Edits to a nanobody against a staphylococcal HTH domain-containing protein

The target, an HTH domain-containing protein from an unclassified Staphylococcus, or possibly one domain of it: MAYQLVNLQEHATFDSIQAMDNTVRQYNAQISKSHYETLNVLKQYSCKVIGVSHIKIKTIAERLGKSIRTIKNHIKFLKEQGFITVINIMRKNGGKGANAYAINPLELQQSIINCTSKSR

The starting binder, a nanobody (VHH): QVQLQESGGGLVQPGGSLRLSCSASGSSISNYLMGWYRQALGKQRELVANINSGGSIEYIDSVKGRFTISRDNAKNMVYLQMNSLKPEDTAVYFCNAYDLEAVLLGRLARYWGQGTQVTVSS

In silico complex, binder last:
């Protein structure tokens, strides 16, 4: 965890909390309430390294009163639509660590969607 | 891992032109989302222009028609041609790279150069 967290500080995805809030507002307008509630929890935990949170799925589920499976499905949706990047954090002892979640700036989200979507 | 180095900044009078260069080393940028950002003193760093691996380009409104981003993948270079410069363009300009393939695999793969100063002063 410490090894990858030191590198994460150089990889804030926004230069300010206001820039992150503006971007998340645009994302919230495109998705259902249940999805943007999950995104908003991620945003609330993304103020130290702006745009990047290191929060357990269990904590999100407890805060929203949802099942862990529901939150996992929300994370999958948010990742697939390019709103977030899921980063696996490994502990130095080799055990599986909790993930980090990076909220993508708009230009990256648009590039992800263009790259992963097929033209009709 | 890519390393980015900007050049071409300087002092110029209003209405003048500058060409910024971003030299990449360590990896090919052919699959990267490349961009120019700027940060004026006391302000937040803002996007200026980006160009994706397929050549699609975006500009912020305040620079449309005056600035041109381009890339030369064979030379591993990105450029920003800046014409009709205004005092409001005064800032440190940063080259930025996203390795989109790495991001899609769940890695933080965003890289910054050190920046080059552009000063537009009468």
């Amino acid at each position: 965890m410490a090894y990858q967290l030191v590198n994460l500080q150089e990889h804030a995805t926004f230069d300010s909390i206001q820039a992150m809030d503006n971007t998340v507002r645009q994302y919230n307008a495109q998705i259902s309430k249940s999805h943007y509630e999950t995104l908003n929890v991620l945003k609330q935990y993304s103020c130290k390294v702006i745009g990047v949170s290191h929060i357990k799925i269990k904590t999100i589920a407890e805060r929203l009163g949802k099942s862990i499976r529901t939150i996992k499905n929300h994370i999958k949706f948010l990742k697939e639509q390019g709103f977030i990047t899921v980063i696996n954090i490994m502990r130095k002892n080799g055990g599986k660590g909790a993930n980090a979640y990076a909220i993508n700036p708009l230009e990256l989200q648009q590039s992800i969607i263009n790259c992963t979507s097929k033209s009709r | 891992q890519v390393q980015l180095q900007e050049s071409g900044g300087g002092l110029v009078q209003p209405g003048g032109s500058l060409r910024l260069s971003c030299s990449a080393s360590g990896s090919s940028i052919s699959n990267y989302l490349m961009g120019w950002y700027r940060q004026a003193l006391g302000k937040q760093r803002e996007l200026v222009a980006n160009i994706n691996s397929g050549g699609s380009i975006e500009y912020i409104d305040s620079v449309k028609g005056r600035f041109t981003i381009s890339r030369d993948n064979a030379k591993n270079m990105v450029y920003l041609q800046m014409n009709s410069l205004k005092p409001e363009d005064t800032a440190v300009y940063f080259c930025n790279a996203y390795d989109l393939e790495a991001v899609l695999l769940g890695r933080l793969a965003r890289y910054w150069g050190q920046g080059t100063q552009v000063t537009v002063s009468s």

Residues are numbered sequentially along each chain, without an antibody numbering scheme. All structures and binding effects described here were predicted by a model, and none was measured in an experiment.

The site spanned a helix near the target's C-terminus, a neighboring strand and a loop near the N-terminus. The binder's CDR3 supplied the hydrophobic contacts. Along the helix, its Tyr98 and Val103 lay against target Leu108, its Leu104 against Ile112 and its Leu100 against Cys115, with Val103 also reaching Thr85 on the strand. The binder had a Leu108 of its own, which sat among target Leu8, His11 and Ile87.

The polar contacts came mostly from the framework. Binder Tyr37 and Gln44 hydrogen-bonded to target Glu107 and Ser16, respectively, and binder Arg45 formed a salt bridge with target Asp15. From CDR3, Arg110 bonded to the backbone of target Thr13. Each design below was made from, and compared with, the best one up to that point, called the parent.

1. Y98M/L100V/V103T/L108Y scored below the starting design. These edits replaced the ring on target Leu108 with a flexible chain, shortened the side chain on Cys115, put a hydroxyl into the contact with Thr85 and Leu108, and set a bulky phenol where leucine had met Leu8, His11 and Ile87. The variant could not be placed reliably on the target, so its new contacts were unknown. Poorer hydrophobic fit across CDR3 was a plausible cause, but no single edit could be blamed.

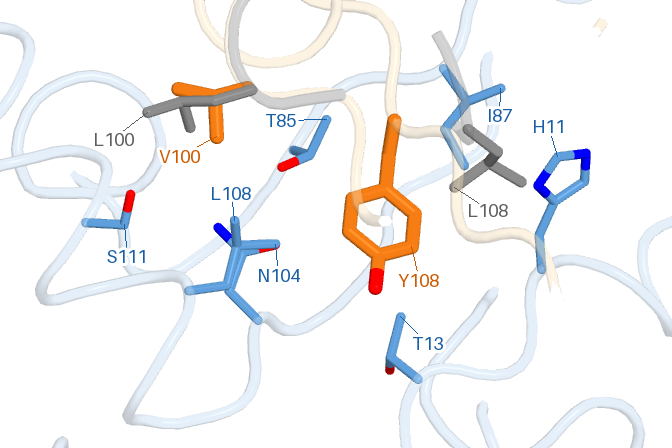
Binder edits L108Y and L100V, with old side chains in gray, new ones in orange and target residues, including His11, Ile87, Leu108 and Ser111, in blue. Here and below, any dashes link polar atoms that lie close in one sampled model; the description keeps to bonds found in a majority of the models.

2. L104M, on its own, was computed to be strongly unfavorable. In the parent, this CDR3 leucine rested on Ile112 of the target helix, whereas the methionine variant gave no trustworthy arrangement of the complex. Methionine is hydrophobic and similar in volume, but it is unbranched and more flexible. The size of the drop suggested that the contact depended on leucine's shape as well as its nonpolar character.

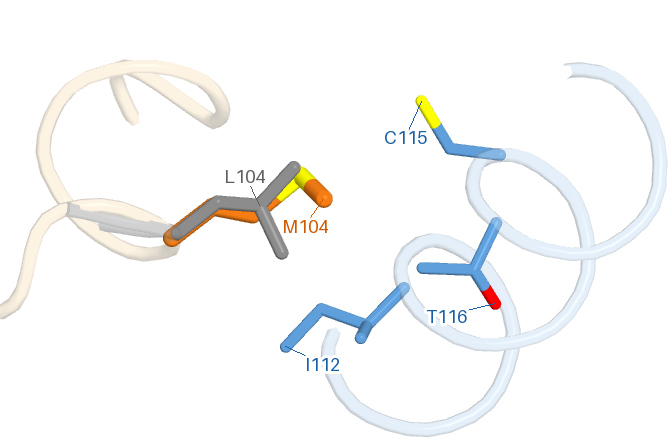
The binder's L104M edit, shown with target Ile112, Cys115 and Thr116.

3. The single edit V103Q scored far below the parent. Binder Val103 had lain between target Thr85 on the strand and target Leu108 on the helix. Where the glutamine would sit remained uncertain, but it is longer than valine and ends in an amide that is costly to bury without hydrogen-bond partners. The likely reading was that this spot suited a compact, nonpolar side chain.

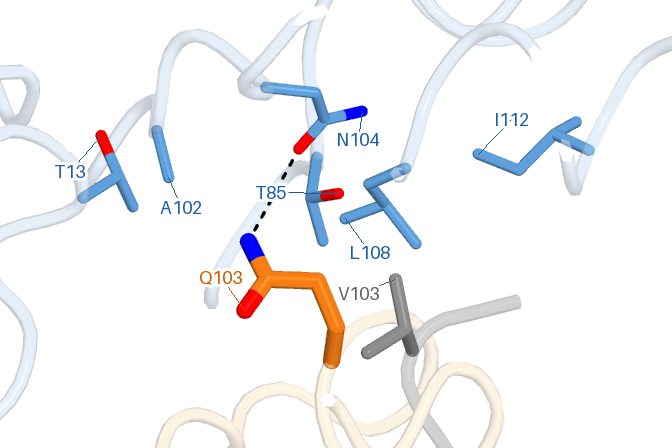
V103Q in the binder, with target residues including Thr85, Asn104, Leu108 and Ile112.

4. For Y98V/L100W/V103F/L104K, the computed effect was very unfavorable. All of these CDR3 positions had faced the target helix, covering Leu108, Ile112 and Cys115. The edits shrank one side chain, swapped two for large aromatics and put a charge where leucine had met Ile112. No dependable binding geometry emerged. Crowding and the cost of burying lysine were both reasonable suspects, though the design could not separate them.

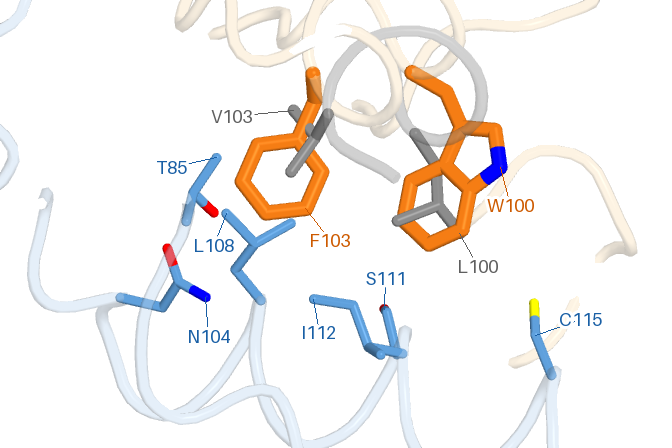
Binder edits V103F and L100W, with target Thr85, Leu108, Ile112 and Cys115 among the residues drawn.

5. L33I/N52I/L100F/L108F scored below the parent, which was still the starting design. Leu33 in CDR1 had only grazed target Glu107, Leu108 and Ser111, and Asn52 in CDR2 had just reached Ser111. The two phenylalanines replaced CDR3 leucines that had been seated on target Cys115 and on the patch around His11. The model did not settle on a placement, so contacts could not explain the loss. Adding hydrophobic bulk in this combination did not help.

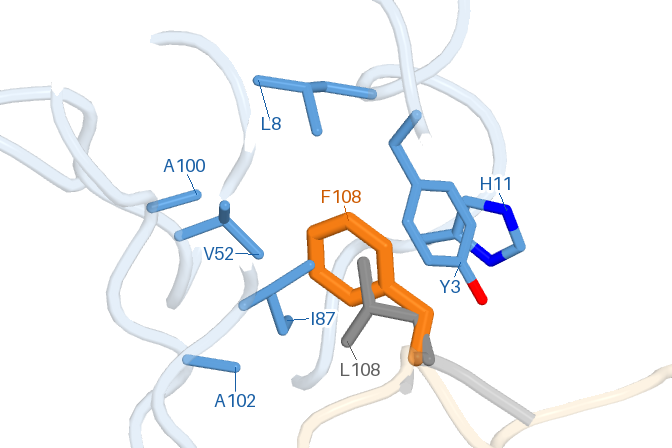
The binder's L108F edit, with target residues including Tyr3, Leu8, His11 and Ile87.

6. N52D scored far above the parent and was carried forward. Binder Asn52 had brushed target Ser111, and the aspartate lightly touched both Ser111 and Asn114, on a polar stretch of the helix. The edit kept nearly the same shape while exchanging an amide for a negatively charged carboxylate, a good acceptor for serine and asparagine donors. Better polar complementarity may therefore have been responsible. The gain clearly belonged to this edit, although such light contacts did not account for its size.

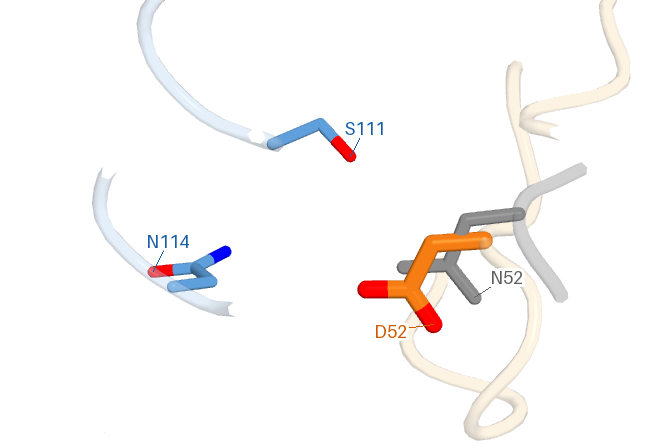
N52D in the binder, shown with target Ser111 and Asn114.

7. L105R was computed to be unfavorable against the new parent. Neither leucine nor arginine at this CDR3 position kept a steady contact with the target. Elsewhere, the backbone of binder Leu108 lost a hydrogen bond to target Tyr3. A long, charged side chain might have altered how the loop sat, but the contacts offered no firm explanation.

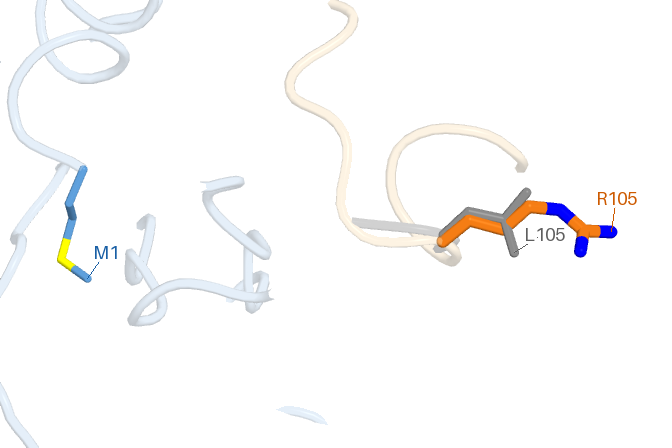
The binder's L105R edit, shown with target Met1.

8. S53T/Y98F/A102L/R107I was computed to be favorable, and this design became the parent. Binder Phe98 lay against target Pro105 and Leu108 just as the parent's tyrosine had, so that contact did not seem to need the hydroxyl. Positions 53 and 102 had no lasting target contact before or after, and Ile107 gave up the arginine's contact with target Met1. The gains appeared at unedited binder residues: Leu33 packed against target Leu108, Leu47 met Glu107, and Asp52 hydrogen-bonded to Asn114. This suggested closer seating along the helix, with no one edit identifiable as the cause. The backbone bond to target Tyr3 disappeared here too, making its loss a weak explanation for design 7.

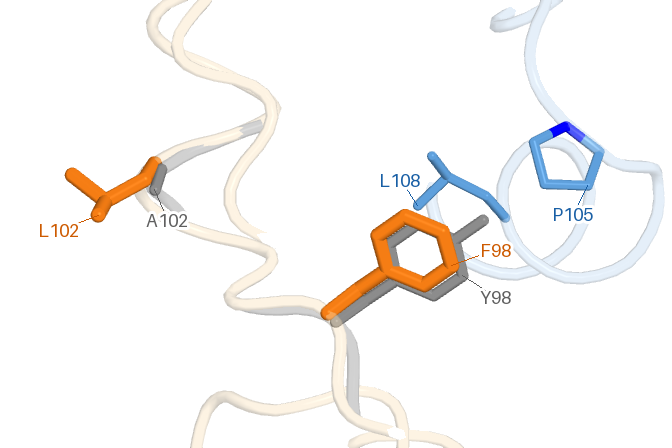
Binder edits Y98F and A102L, shown with target Pro105 and Leu108.

9. G54D scored about level with the parent and was not kept. Gly54 in CDR2 had made no stable contact, whereas the aspartate hydrogen-bonded to target Asn114 and formed a salt bridge with Lys118, just past the helix. Meanwhile, binder Asp52 lost its bond to Asn114 and instead bonded to and packed against Ser111. Binder Leu100 exchanged target Ile112 for Ser111, and Leu33 came off target Leu108. The new polar contacts were apparently offset by what was given up around them.

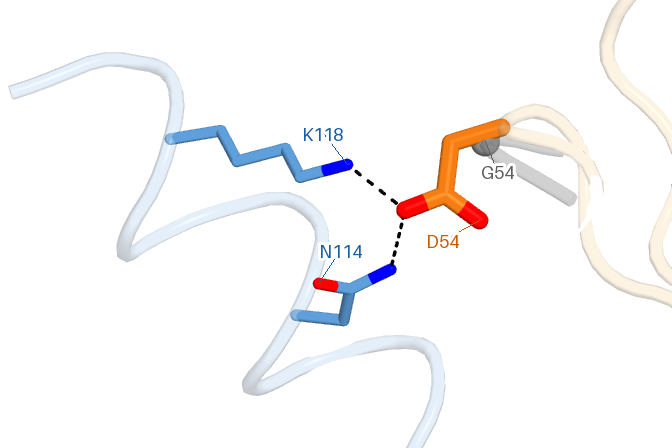
G54D in the binder, shown with target Asn114 and Lys118.

10. With L33T/F98W/L104V/G106F, the design scored far below the parent. Binder Leu33 had covered target Glu107, Leu108 and Ser111, Phe98 had rested on Pro105 and Leu108, and Leu104 on Ile112. Gly106 in CDR3 had skimmed the target from Thr85 to Asn88. The variant's position was too uncertain to assign contacts. Shortening two leucines could have loosened the packing, while larger rings could have crowded it, especially where glycine had passed close to the strand.

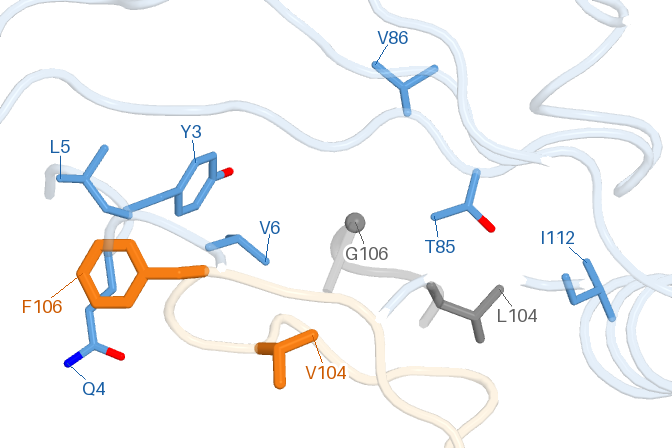
Binder edits G106F and L104V, overlaid on the parent's pose, with target residues including Val6, Thr85, Val86 and Ile112.

11. L33F/D52S/S56F/L108D was computed to be highly unfavorable. It removed the carboxylate that had bonded to target Asn114 and introduced rings at binder position 33, already against the helix, and position 56, at the fringe of Asn114. It also placed a charge where binder Leu108 had leaned on target His11 and Thr13. No credible complex was obtained. Losing Asp52 probably contributed, given design 6, but the other edits could have mattered as much.

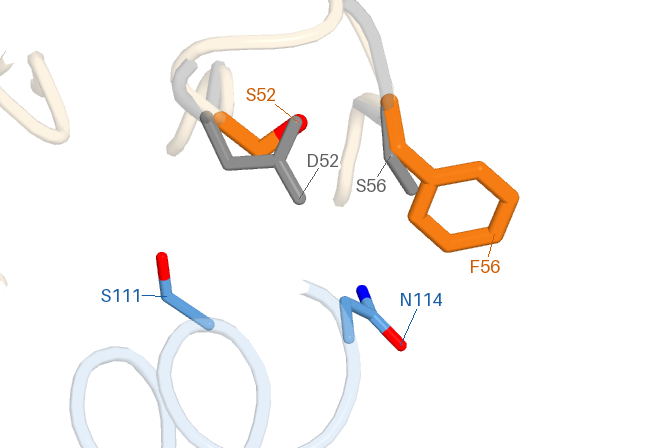
Binder edits S56F and D52S, superimposed on the parent's pose, with target Ser111 and Asn114.

12. L33P/D52T/L100Q/L108E scored far below the parent. Again Asp52 was removed and binder Leu108 became an acid. In addition, a polar amide replaced the leucine lying on target Ile112 and Cys115, and proline, which restricts the backbone, entered CDR1. The new contacts could not be modelled with confidence. The result was consistent with a need for nonpolar side chains at binder positions 100 and 108, without isolating either.

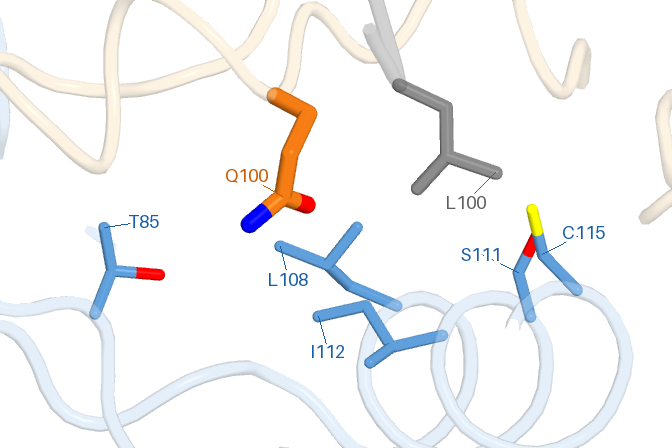
The binder's L100Q edit, laid over the parent's pose, with target residues including Ser111, Ile112 and Cys115.

13. The combination F98Y/E101A/V103I/L108I was computed to be unfavorable. Binder Tyr98 kept the contact with target Leu108 but lost Pro105, and Ile103 met target Leu108 as valine had. Binder Ile108 stayed on His11 while trading Thr13 for Ile87, and position 101 had no steady partner either way. Elsewhere, binder Asp52 lost its bond to Asn114, Leu100 moved from Ile112 and Cys115 to Ser111, and Arg110 gained a bond to the backbone of target Ala12. Together, these mostly conservative edits seemed to have weakened the hold on the far end of the helix.

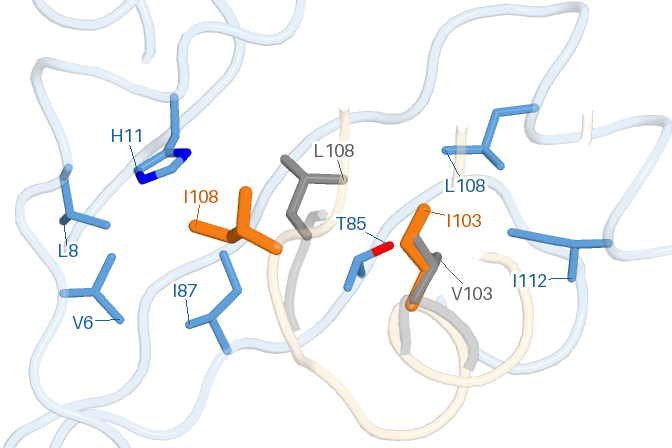
Binder edits L108I and V103I, with target residues including His11, Thr85, Ile87 and Leu108.

14. L100Y/V103Q/L105W/G106S scored far below the parent. Tyrosine replaced the binder leucine on target Ile112 and Cys115, and glutamine replaced the valine on target Leu108. Serine added a side chain beside the strand, while tryptophan went to a position with no regular partner. The prediction left the binder's placement unresolved. V103Q had been very costly alone in design 3 and was a likely contributor, which the accompanying edits did not rescue.

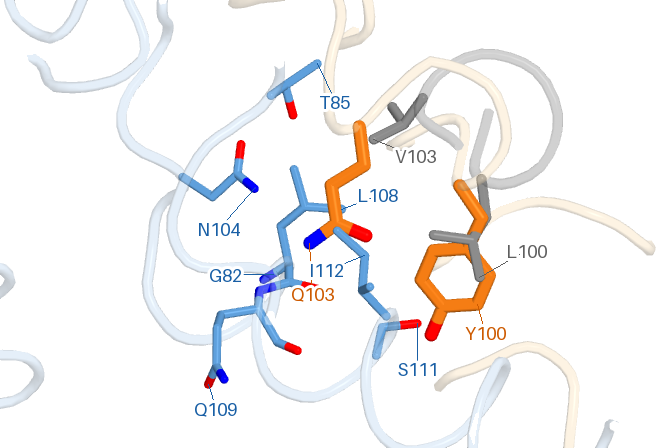
Binder edits L100Y and V103Q, overlaid on the parent's pose, with target residues including Thr85, Leu108, Ser111 and Ile112.

15. Y32M/G54D/I57T/E58K scored above the parent and was kept. In CDR2, Lys58 hydrogen-bonded to target Gln110, where glutamate had found no steady partner, and Asp54 again engaged Asn114 and Lys118. Binder positions 32 and 57 made no persistent contact before or after. Binder Asp52 gained a bond and packing with Ser111, this time keeping its bond to Asn114. Binder Leu100 traded Ile112 for Ser111, while Leu33 and Arg45 lost packing against target Leu108 and Asp15, respectively. Since G54D alone had been neutral, the gain presumably needed at least one of its companions. Lys58 and the fuller polar network were attractive explanations, but neither was tested separately.

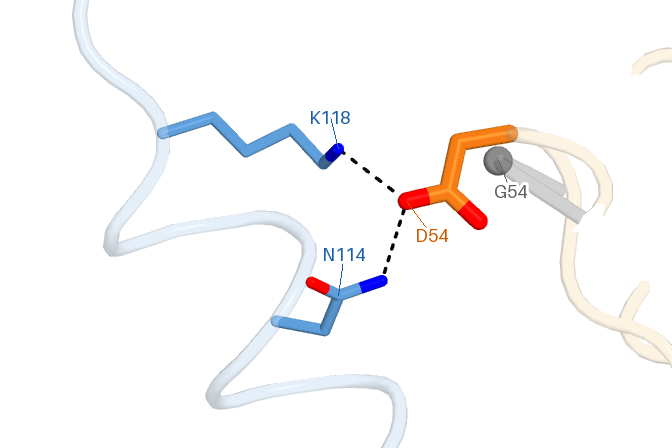
The binder's G54D edit, with target Asn114 and Lys118.

Design 15 was the best overall. It carried Y32M/N52D/S53T/G54D/I57T/E58K/Y98F/A102L/R107I, scored far above the start and had a confidently predicted interface.

Its sequence: QVQLQESGGGLVQPGGSLRLSCSASGSSISNMLMGWYRQALGKQRELVANIDTDGSTKYIDSVKGRFTISRDNAKNMVYLQMNSLKPEDTAVYFCNAFDLELVLLGILARYWGQGTQVTVSS

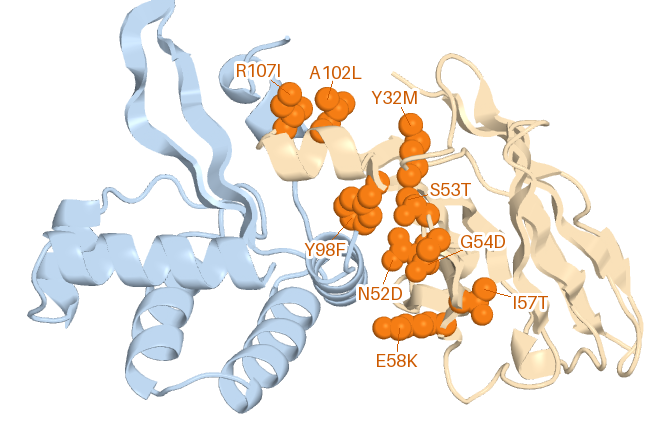
The whole final complex, with the target in pale blue, the binder in pale orange and side chains that differ from the start as orange spheres.

Against this target, the predictions favored a closely fitted hydrophobic CDR3. That meant an aromatic ring at binder position 98 on target Pro105 and Leu108, a small nonpolar residue at 103 on the same leucine, and leucine at 104 on Ile112. Leucines also remained at binder positions 33 and 100 along the helix, and at 108 against target His11 and Thr13, although these were only ever edited in combinations.

Around that core, the predictions favored polar partners for the helix. Binder Asp52, facing target Ser111 and Asn114, had the clearest support. Asp54 toward Asn114 and Lys118, and Lys58 toward Gln110, were favored only as part of a group. The unedited binder residues Tyr37 and Arg110 held target Glu107, while Gln44 and Arg45 held Ser16 and Asp15.

The clearest things to avoid, for predicted binding, were glutamine at binder position 103 and even the mild swap to methionine at 104. Combinations that put charges or larger rings into the CDR3 core, or that replaced Asp52 or Gly106, also scored below their parents.